# Interface mutations in a minibinder against a response regulator receiver protein

The target was a response regulator receiver protein from Chloroflexota.

Target sequence: MSRPKILIVDDNPVALSLMRDTLELEESYEVLTTSDPREVLQLCREQLPDLVLMDLQMPKMDGYEVTRRLKADARTRDIPVVALTASRLSVEDMGRAMEAGCAGYLQKPVPRSLLLEAVQRYLRRQTTR

Starting binder sequence: LRRFSKNSTPEERAREAEIEKEAAKTVPELVKYFKRKYPGISDEELEELSEPIYDFALGRVLQ

This is the structural model for those sequences.
Amino acid sequence: MSRPKILIVDDNPVALSLMRDTLELEESYEVLTTSDPREVLQLCREQLPDLVLMDLQMPKMDGYEVTRRLKADARTRDIPVVALTASRLSVEDMGRAMEAGCAGYLQKPVPRSLLLEAVQRYLRRQTTR
Amino acid sequence: LRRFSKNSTPEERAREAEIEKEAAKTVPELVKYFKRKYPGISDEELEELSEPIYDFALGRVLQ
Repeated sequence: MSRPKILIVDDNPVALSLMRDTLELEESYEVLTTSDPREVLQLCREQLPDLVLMDLQMPKMDGYEVTRRLKADARTRDIPVVALTASRLSVEDMGRAMEAGCAGYLQKPVPRSLLLEAVQRYLRRQTTR
Repeated sequence: LRRFSKNSTPEERAREAEIEKEAAKTVPELVKYFKRKYPGISDEELEELSEPIYDFALGRVLQ
């Protein structure tokens, strides 16, 4: 069986490397990374990841807008998107993330155990269809 | 998660229960948000949001 494919989108290189290394160390996942939100739509259409971890707070492109575009496209709309945030979200910001189509969120820095648990949770939901 | 139910210590169970209790406080706030923003929202539409509502509430607590 091919390993589940996880795309991590974050313009902070330290956060990106830490999450990638954590997931790759499990040897259970194929990990793709990008620090450029403008690449996300094309990567998702081409690579069809099983999960996207999406930094919503990037300076060049609104991660909410990228998520909305993924959910509007029939080829990518079923890919779960989990938001990554630098701070605890207000109820209003949680609502905006949910309206964009995010399935949940994690606050950075994400502890290793929470990252692994979250990945397993959202990948397993894909098999209940 | 299944591994918590069988071999967890009393301290681990208490922590898990506190996390769930704190997450449950956020759920009605999110429901109110959606009812306020979408006054005609149906019970079926809110039920479709139940998983993400709980997952977001959980994320707020677990930091």

All structures and outcomes described here were computed predictions, and none was confirmed by experiment.

## The binder's two helices

In round 1, binding after R60K was predicted to be weaker than that of the starting design. Arg60, in the binder's second helix, had rested against target Arg88, Met94 and Tyr105, with its backbone hydrogen-bonded to Tyr105. Lysine kept the positive charge but lost both interactions with the tyrosine, which probably explained the decline. The starting sequence remained the working design.

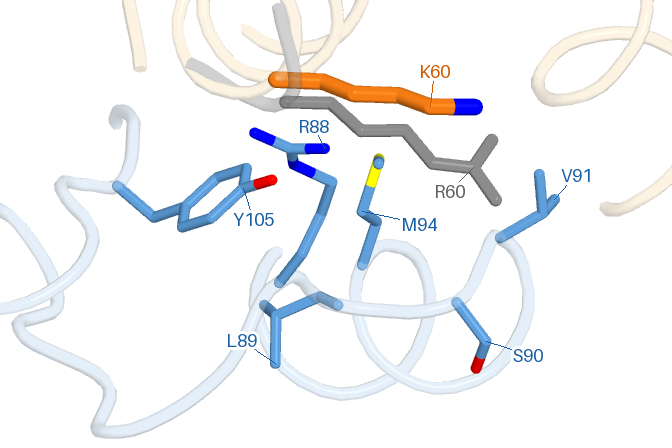
R60K near target Arg88, Met94 and Tyr105, with the old side chain in gray, the new one in orange and target residues in blue. Only one of the repeated predictions is pictured each time, with dashes for its possible hydrogen bonds; the text goes by what most predictions agree on, which may be fewer bonds.

Round 2 introduced L30A, L49I and P52D, which together were expected to weaken binding greatly. Binder Leu30, in the first helix, had covered target Val91, Met94 and Met98. In the second helix, Pro52 had met target Met98 and Ala103, while Leu49 only grazed Met98. The variant could not be placed reliably, but less bulk and an added charge plausibly suited this nonpolar patch poorly.

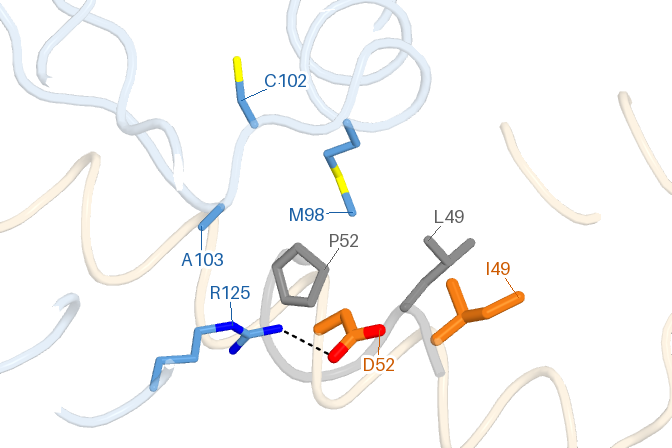
P52D and L49I with target Met98, Cys102, Ala103 and Arg125.

In round 3, modelling suggested that Y33H, Y38S, E51W and R60E loosened binding severely. Both binder tyrosines had hydrogen-bonded to target Glu99, Glu51 had touched target Arg125, and Arg60 had engaged target Tyr105. With several sites altered and no dependable complex, the loss could not be traced to one mutation.

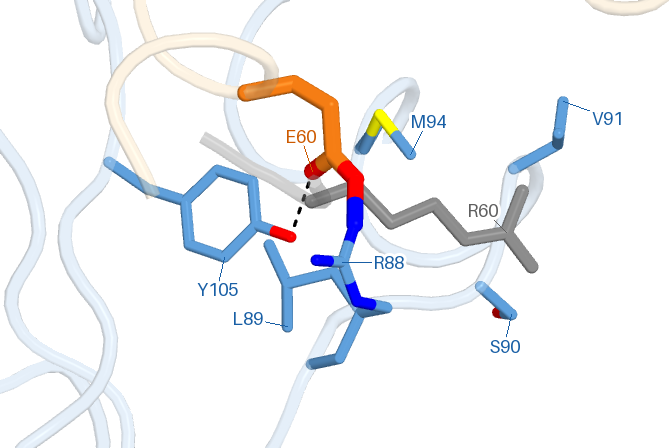
R60E with target Arg88, Leu89, Met94 and Tyr105.

## Around target Met98, Glu99 and Tyr122

Predicted binding after I53Q, in round 4, was worse than that of the working design. Ile53, in the binder's second helix, had lain against target Met98. The new arrangement was uncertain, but a polar amide was probably a poorer partner for methionine than a hydrocarbon side chain.

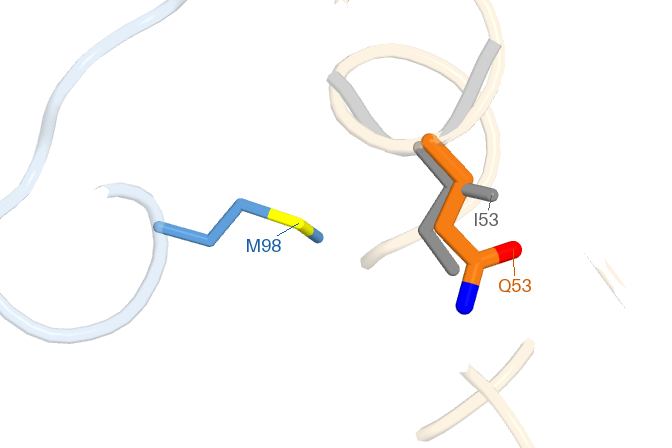
I53Q beside target Met98.

With D55P in round 5, binding was expected to weaken. Binder Asp55 had formed a hydrogen bond to target Tyr122 and a salt bridge with target Arg125. Proline still touched the tyrosine, bonding through its backbone, but the salt bridge disappeared. Binder Ile53 also left target Met98, although binder Thr26 reached target Met94. The missing charge and proline's tendency to distort helices may both have contributed.

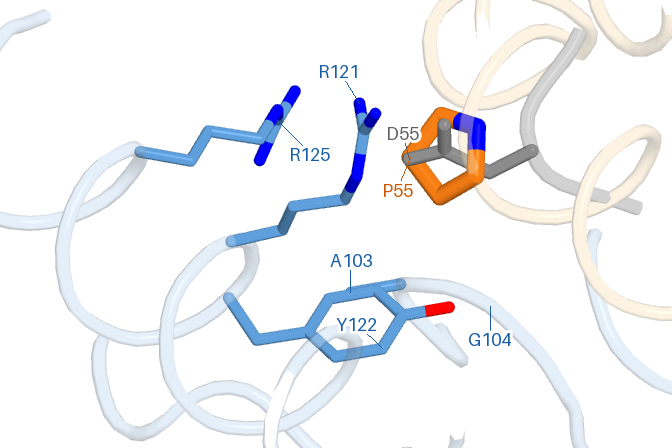
D55P with target Arg121, Tyr122 and Arg125.

For round 6, the prediction indicated that F4R, F34E and I53Y made binding much looser. Phe4, in a binder loop, had made no lasting contact, whereas binder Phe34 and Ile53 had both pressed on target Met98. No trustworthy placement emerged, so the charge and the bulky ring introduced beside that methionine were only likely causes.

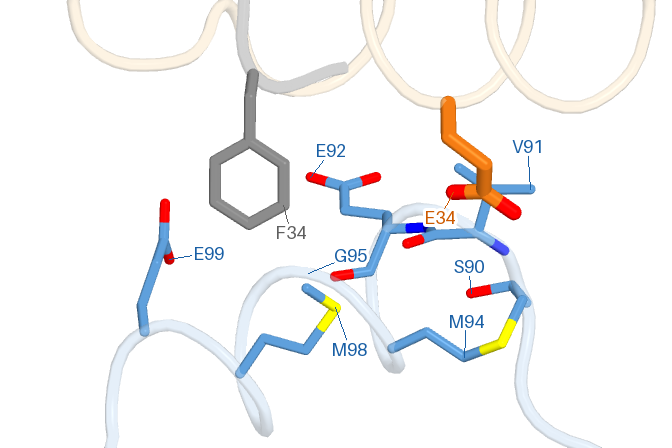
F34E, with the variant laid onto the earlier design's pose, near target Gly95, Met98 and Glu99.

In round 7, computed binding after Y33L fell below that of the working design. Tyr33, in the binder's first helix, had stretched across target Glu92, Gly95 and Glu99, hydrogen-bonding to the last. Leucine has neither a hydroxyl nor a flat ring to lay over a glycine. Either absence could have mattered, although the variant's geometry was unresolved.

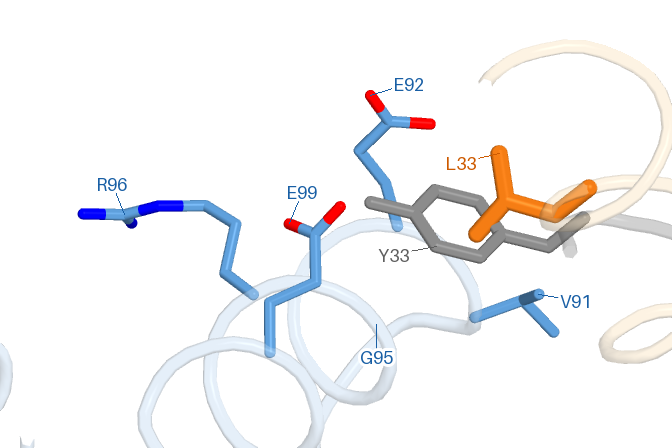
Y33L with target Glu92, Gly95 and Glu99.

Introducing E29D, F34L, L49A and D55Y in round 8 was predicted to weaken binding sharply. The first three shrank binder side chains that had faced target Val91 or Met98, and the fourth removed the acid paired with target Arg125. Reduced coverage and lost charge pairing were reasonable explanations, but the complex was too uncertain to check them. The working design was still the starting sequence.

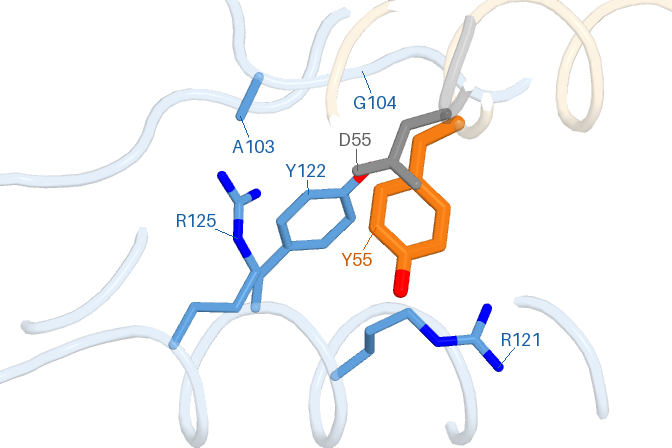
D55Y with target Arg121, Tyr122 and Arg125.

In round 9, the modelled complex suggested that P52T tightened binding. Threonine touched target Met98 and Ala103 just as proline had, and binder Gln63 lost its contact with target Gln107, so the contacts did not explain the gain. Removing proline may have relaxed the second helix while retaining a small, uncharged side chain. P52T was carried forward.

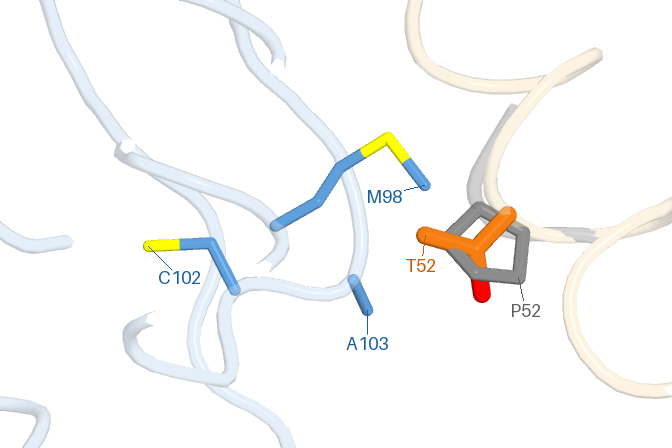
P52T with target Met98, Cys102 and Ala103.

Binding after E29Q, L49M and I53M, in round 10, was predicted to be better than that of the working design. Binder Gln29 stayed against target Val91, Met53 stayed against target Met98, and Met49 now made a full contact with that methionine. Among the other changes, binder Glu22 gained a salt bridge with target Arg88, and binder Phe34 reached target Gly95. Flexible nonpolar side chains may have enclosed target Met98 more completely, though no mutation was tested alone. All three entered the working design.

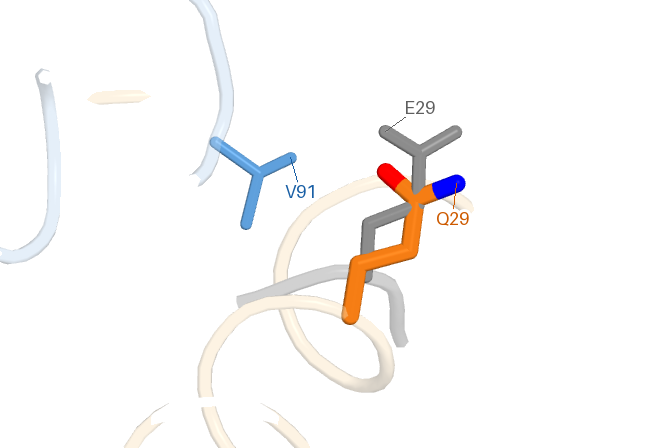
E29Q beside target Val91.

## The target's Tyr105 strand and its surroundings

Round 11 added K37R, M53L and G59D, and binding was expected to become much weaker. Binder Arg37 kept the salt bridge to target Glu99 without lysine's close packing, and Leu53 still touched target Met98. Where binder Gly59 had only brushed target Tyr105, aspartate hydrogen-bonded to that residue's backbone and to target Tyr122, and paired with target Arg121. Elsewhere, salt bridges from binder Arg15 and Glu22 to target Glu117 and Arg88, respectively, were lost. The cause was unclear, but new polar contacts evidently did not guarantee a better design.

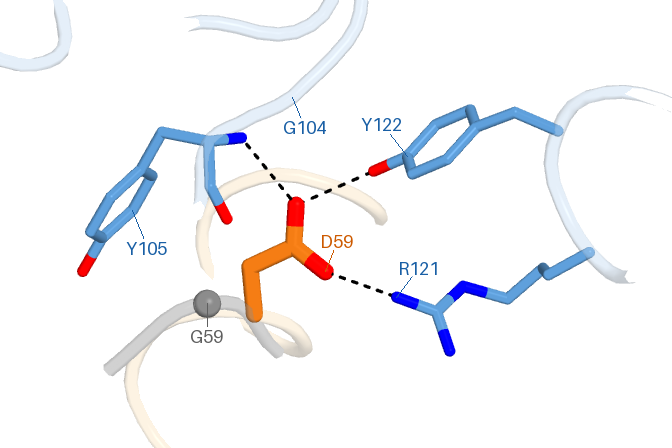
G59D with target Gly104, Tyr105, Arg121 and Tyr122.

In round 12, modelling indicated that F56D alone loosened binding drastically. Phe56, in the binder's second helix, had occupied a site lined by target Leu89, Met94, Ala97, Met98 and the stretch from Cys102 to Tyr105. The variant had no reliable bound position. A short, charged aspartate presumably could neither fill this largely nonpolar site nor repay the cost of shedding water.

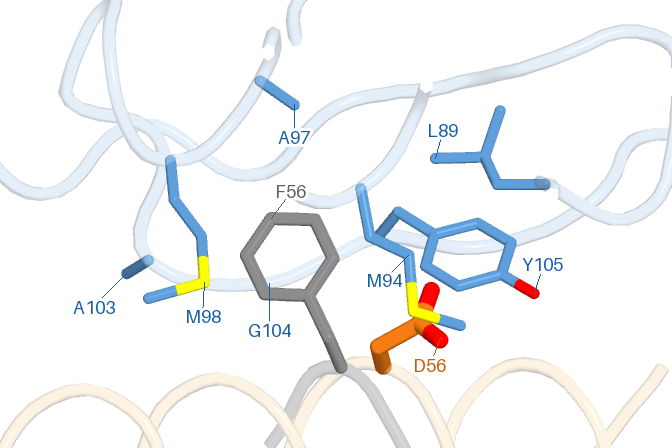
F56D, with the variant laid onto the earlier design's pose, among target Met94, Ala97, Met98 and Tyr105.

Predicted binding after Y33I, E51D and F56W, in round 13, was far worse than that of the working design. These mutations removed the binder hydroxyl bonded to target Glu99, shortened the acid paired with target Arg125, and enlarged the ring at position 56. Tryptophan may have been too bulky, but the structure was uncertain, and replacing binder Tyr33 had already proved costly by itself.

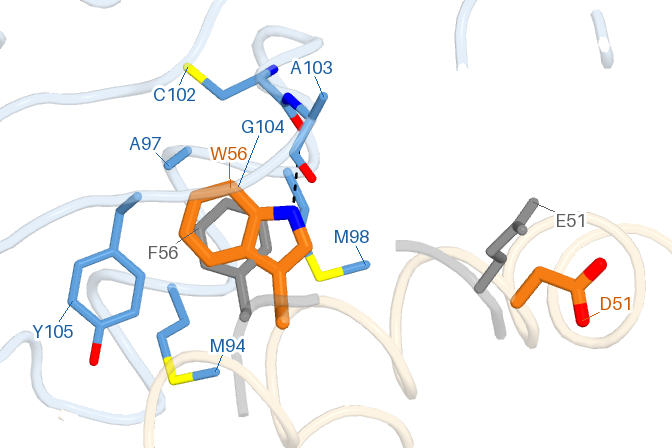
F56W and E51D with target Met94, Met98, Ala103 and Tyr105.

With R15H, K37Y, L58M and L62V in round 14, binding was expected to decline. Binder Arg15 and Lys37 had formed salt bridges with target Glu117 and Glu99, respectively, Leu58 had skimmed target Arg121, and Leu62 had leaned on target Leu114. None of the replacements held a consistent contact. These losses probably outweighed additions such as a hydrogen bond from binder Asp55 to target Tyr122.

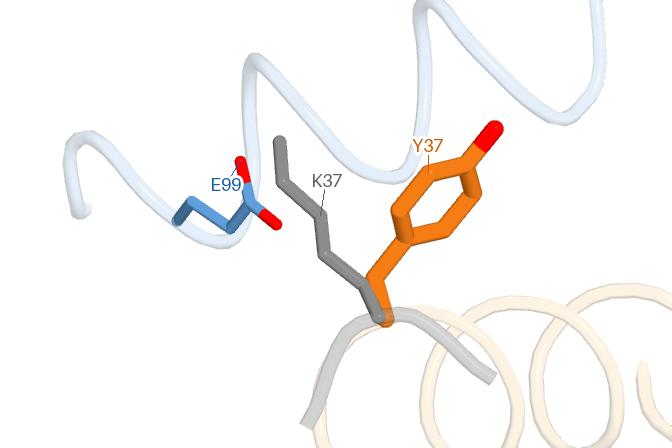
K37Y beside target Glu99.

In round 15, the modelled complex suggested that R60M loosened binding. Methionine preserved the contacts with target Arg88, Met94 and Tyr105 and removed a close approach of like charges. However, it lacked the hydrogen bond that binder Arg60 made to the backbone of target Leu89 in this working design, and binder Glu22 lost its salt bridge with target Arg88. Packing alone therefore seemed insufficient here, and the round 10 sequence was retained.

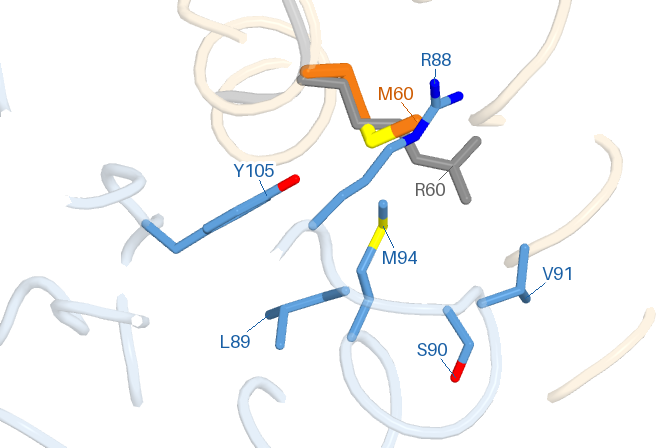
R60M with target Arg88, Leu89, Met94 and Tyr105.

In round 16, binding after L1P, P28A, G59L and R60H was predicted to be stronger than that of the working design. Binder positions 1 and 28 had no persistent target contact before or after. Leu59 reached target Leu106 and Tyr122, while His60 retained arginine's packing partners and hydrogen-bonded to target Arg88 and Tyr105. Binder Gln63 gained contacts with target Tyr105, Leu106 and Leu114, although binder Arg15 and Glu22 lost their salt bridges. Added nonpolar coverage and a mostly neutral hydrogen-bonding ring beside target Arg88 plausibly helped, but their contributions could not be separated. All four mutations were kept.

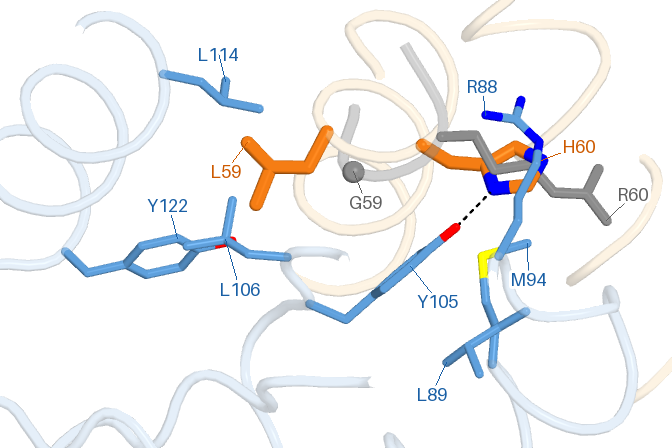
R60H and G59L with target Arg88, Tyr105, Leu106 and Tyr122.

## The interface as a whole

The best design came from round 16 and carried L1P, P28A, E29Q, L49M, P52T, I53M, G59L and R60H. It was predicted to bind far better than the starting design, and its interface was modelled with confidence.

Final binder sequence: PRRFSKNSTPEERAREAEIEKEAAKTVAQLVKYFKRKYPGISDEELEEMSETMYDFALLHVLQ

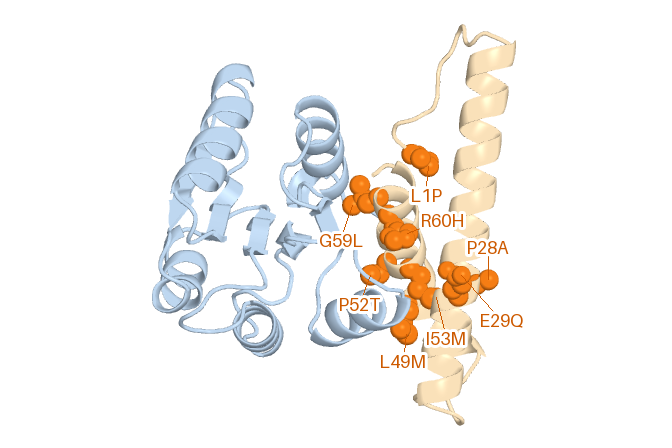
The whole final complex, with the target in pale blue, the binder in pale orange and side chains that differ from the start as orange spheres.

The predictions favored a nonpolar core over target Met94 and Met98, with binder Phe56 at its center and Leu30, Phe34, Met49 and Met53 alongside. Threonine was preferred to proline at position 52. At one edge, binder Tyr33, Lys37 and Tyr38 supplied hydroxyls and a positive charge to target Glu99. At the other, the favored design placed an acid at position 55 near the target's arginines, leucine at 59 against target Leu106 and Tyr122, and histidine at 60, where a residue able both to pack and to hydrogen-bond appeared most suitable.

Single mutations argued against aspartate at binder position 56, glutamine at 53, proline at 55, leucine at 33, and lysine or methionine at 60. Combined mutations suggested, less directly, avoiding smaller side chains in the core and acids at positions 34, 52, 59 and 60. Overall, the predictions favored close, uncharged coverage of the target's methionine patch, with hydrogen bonds and complementary charges kept around its rim.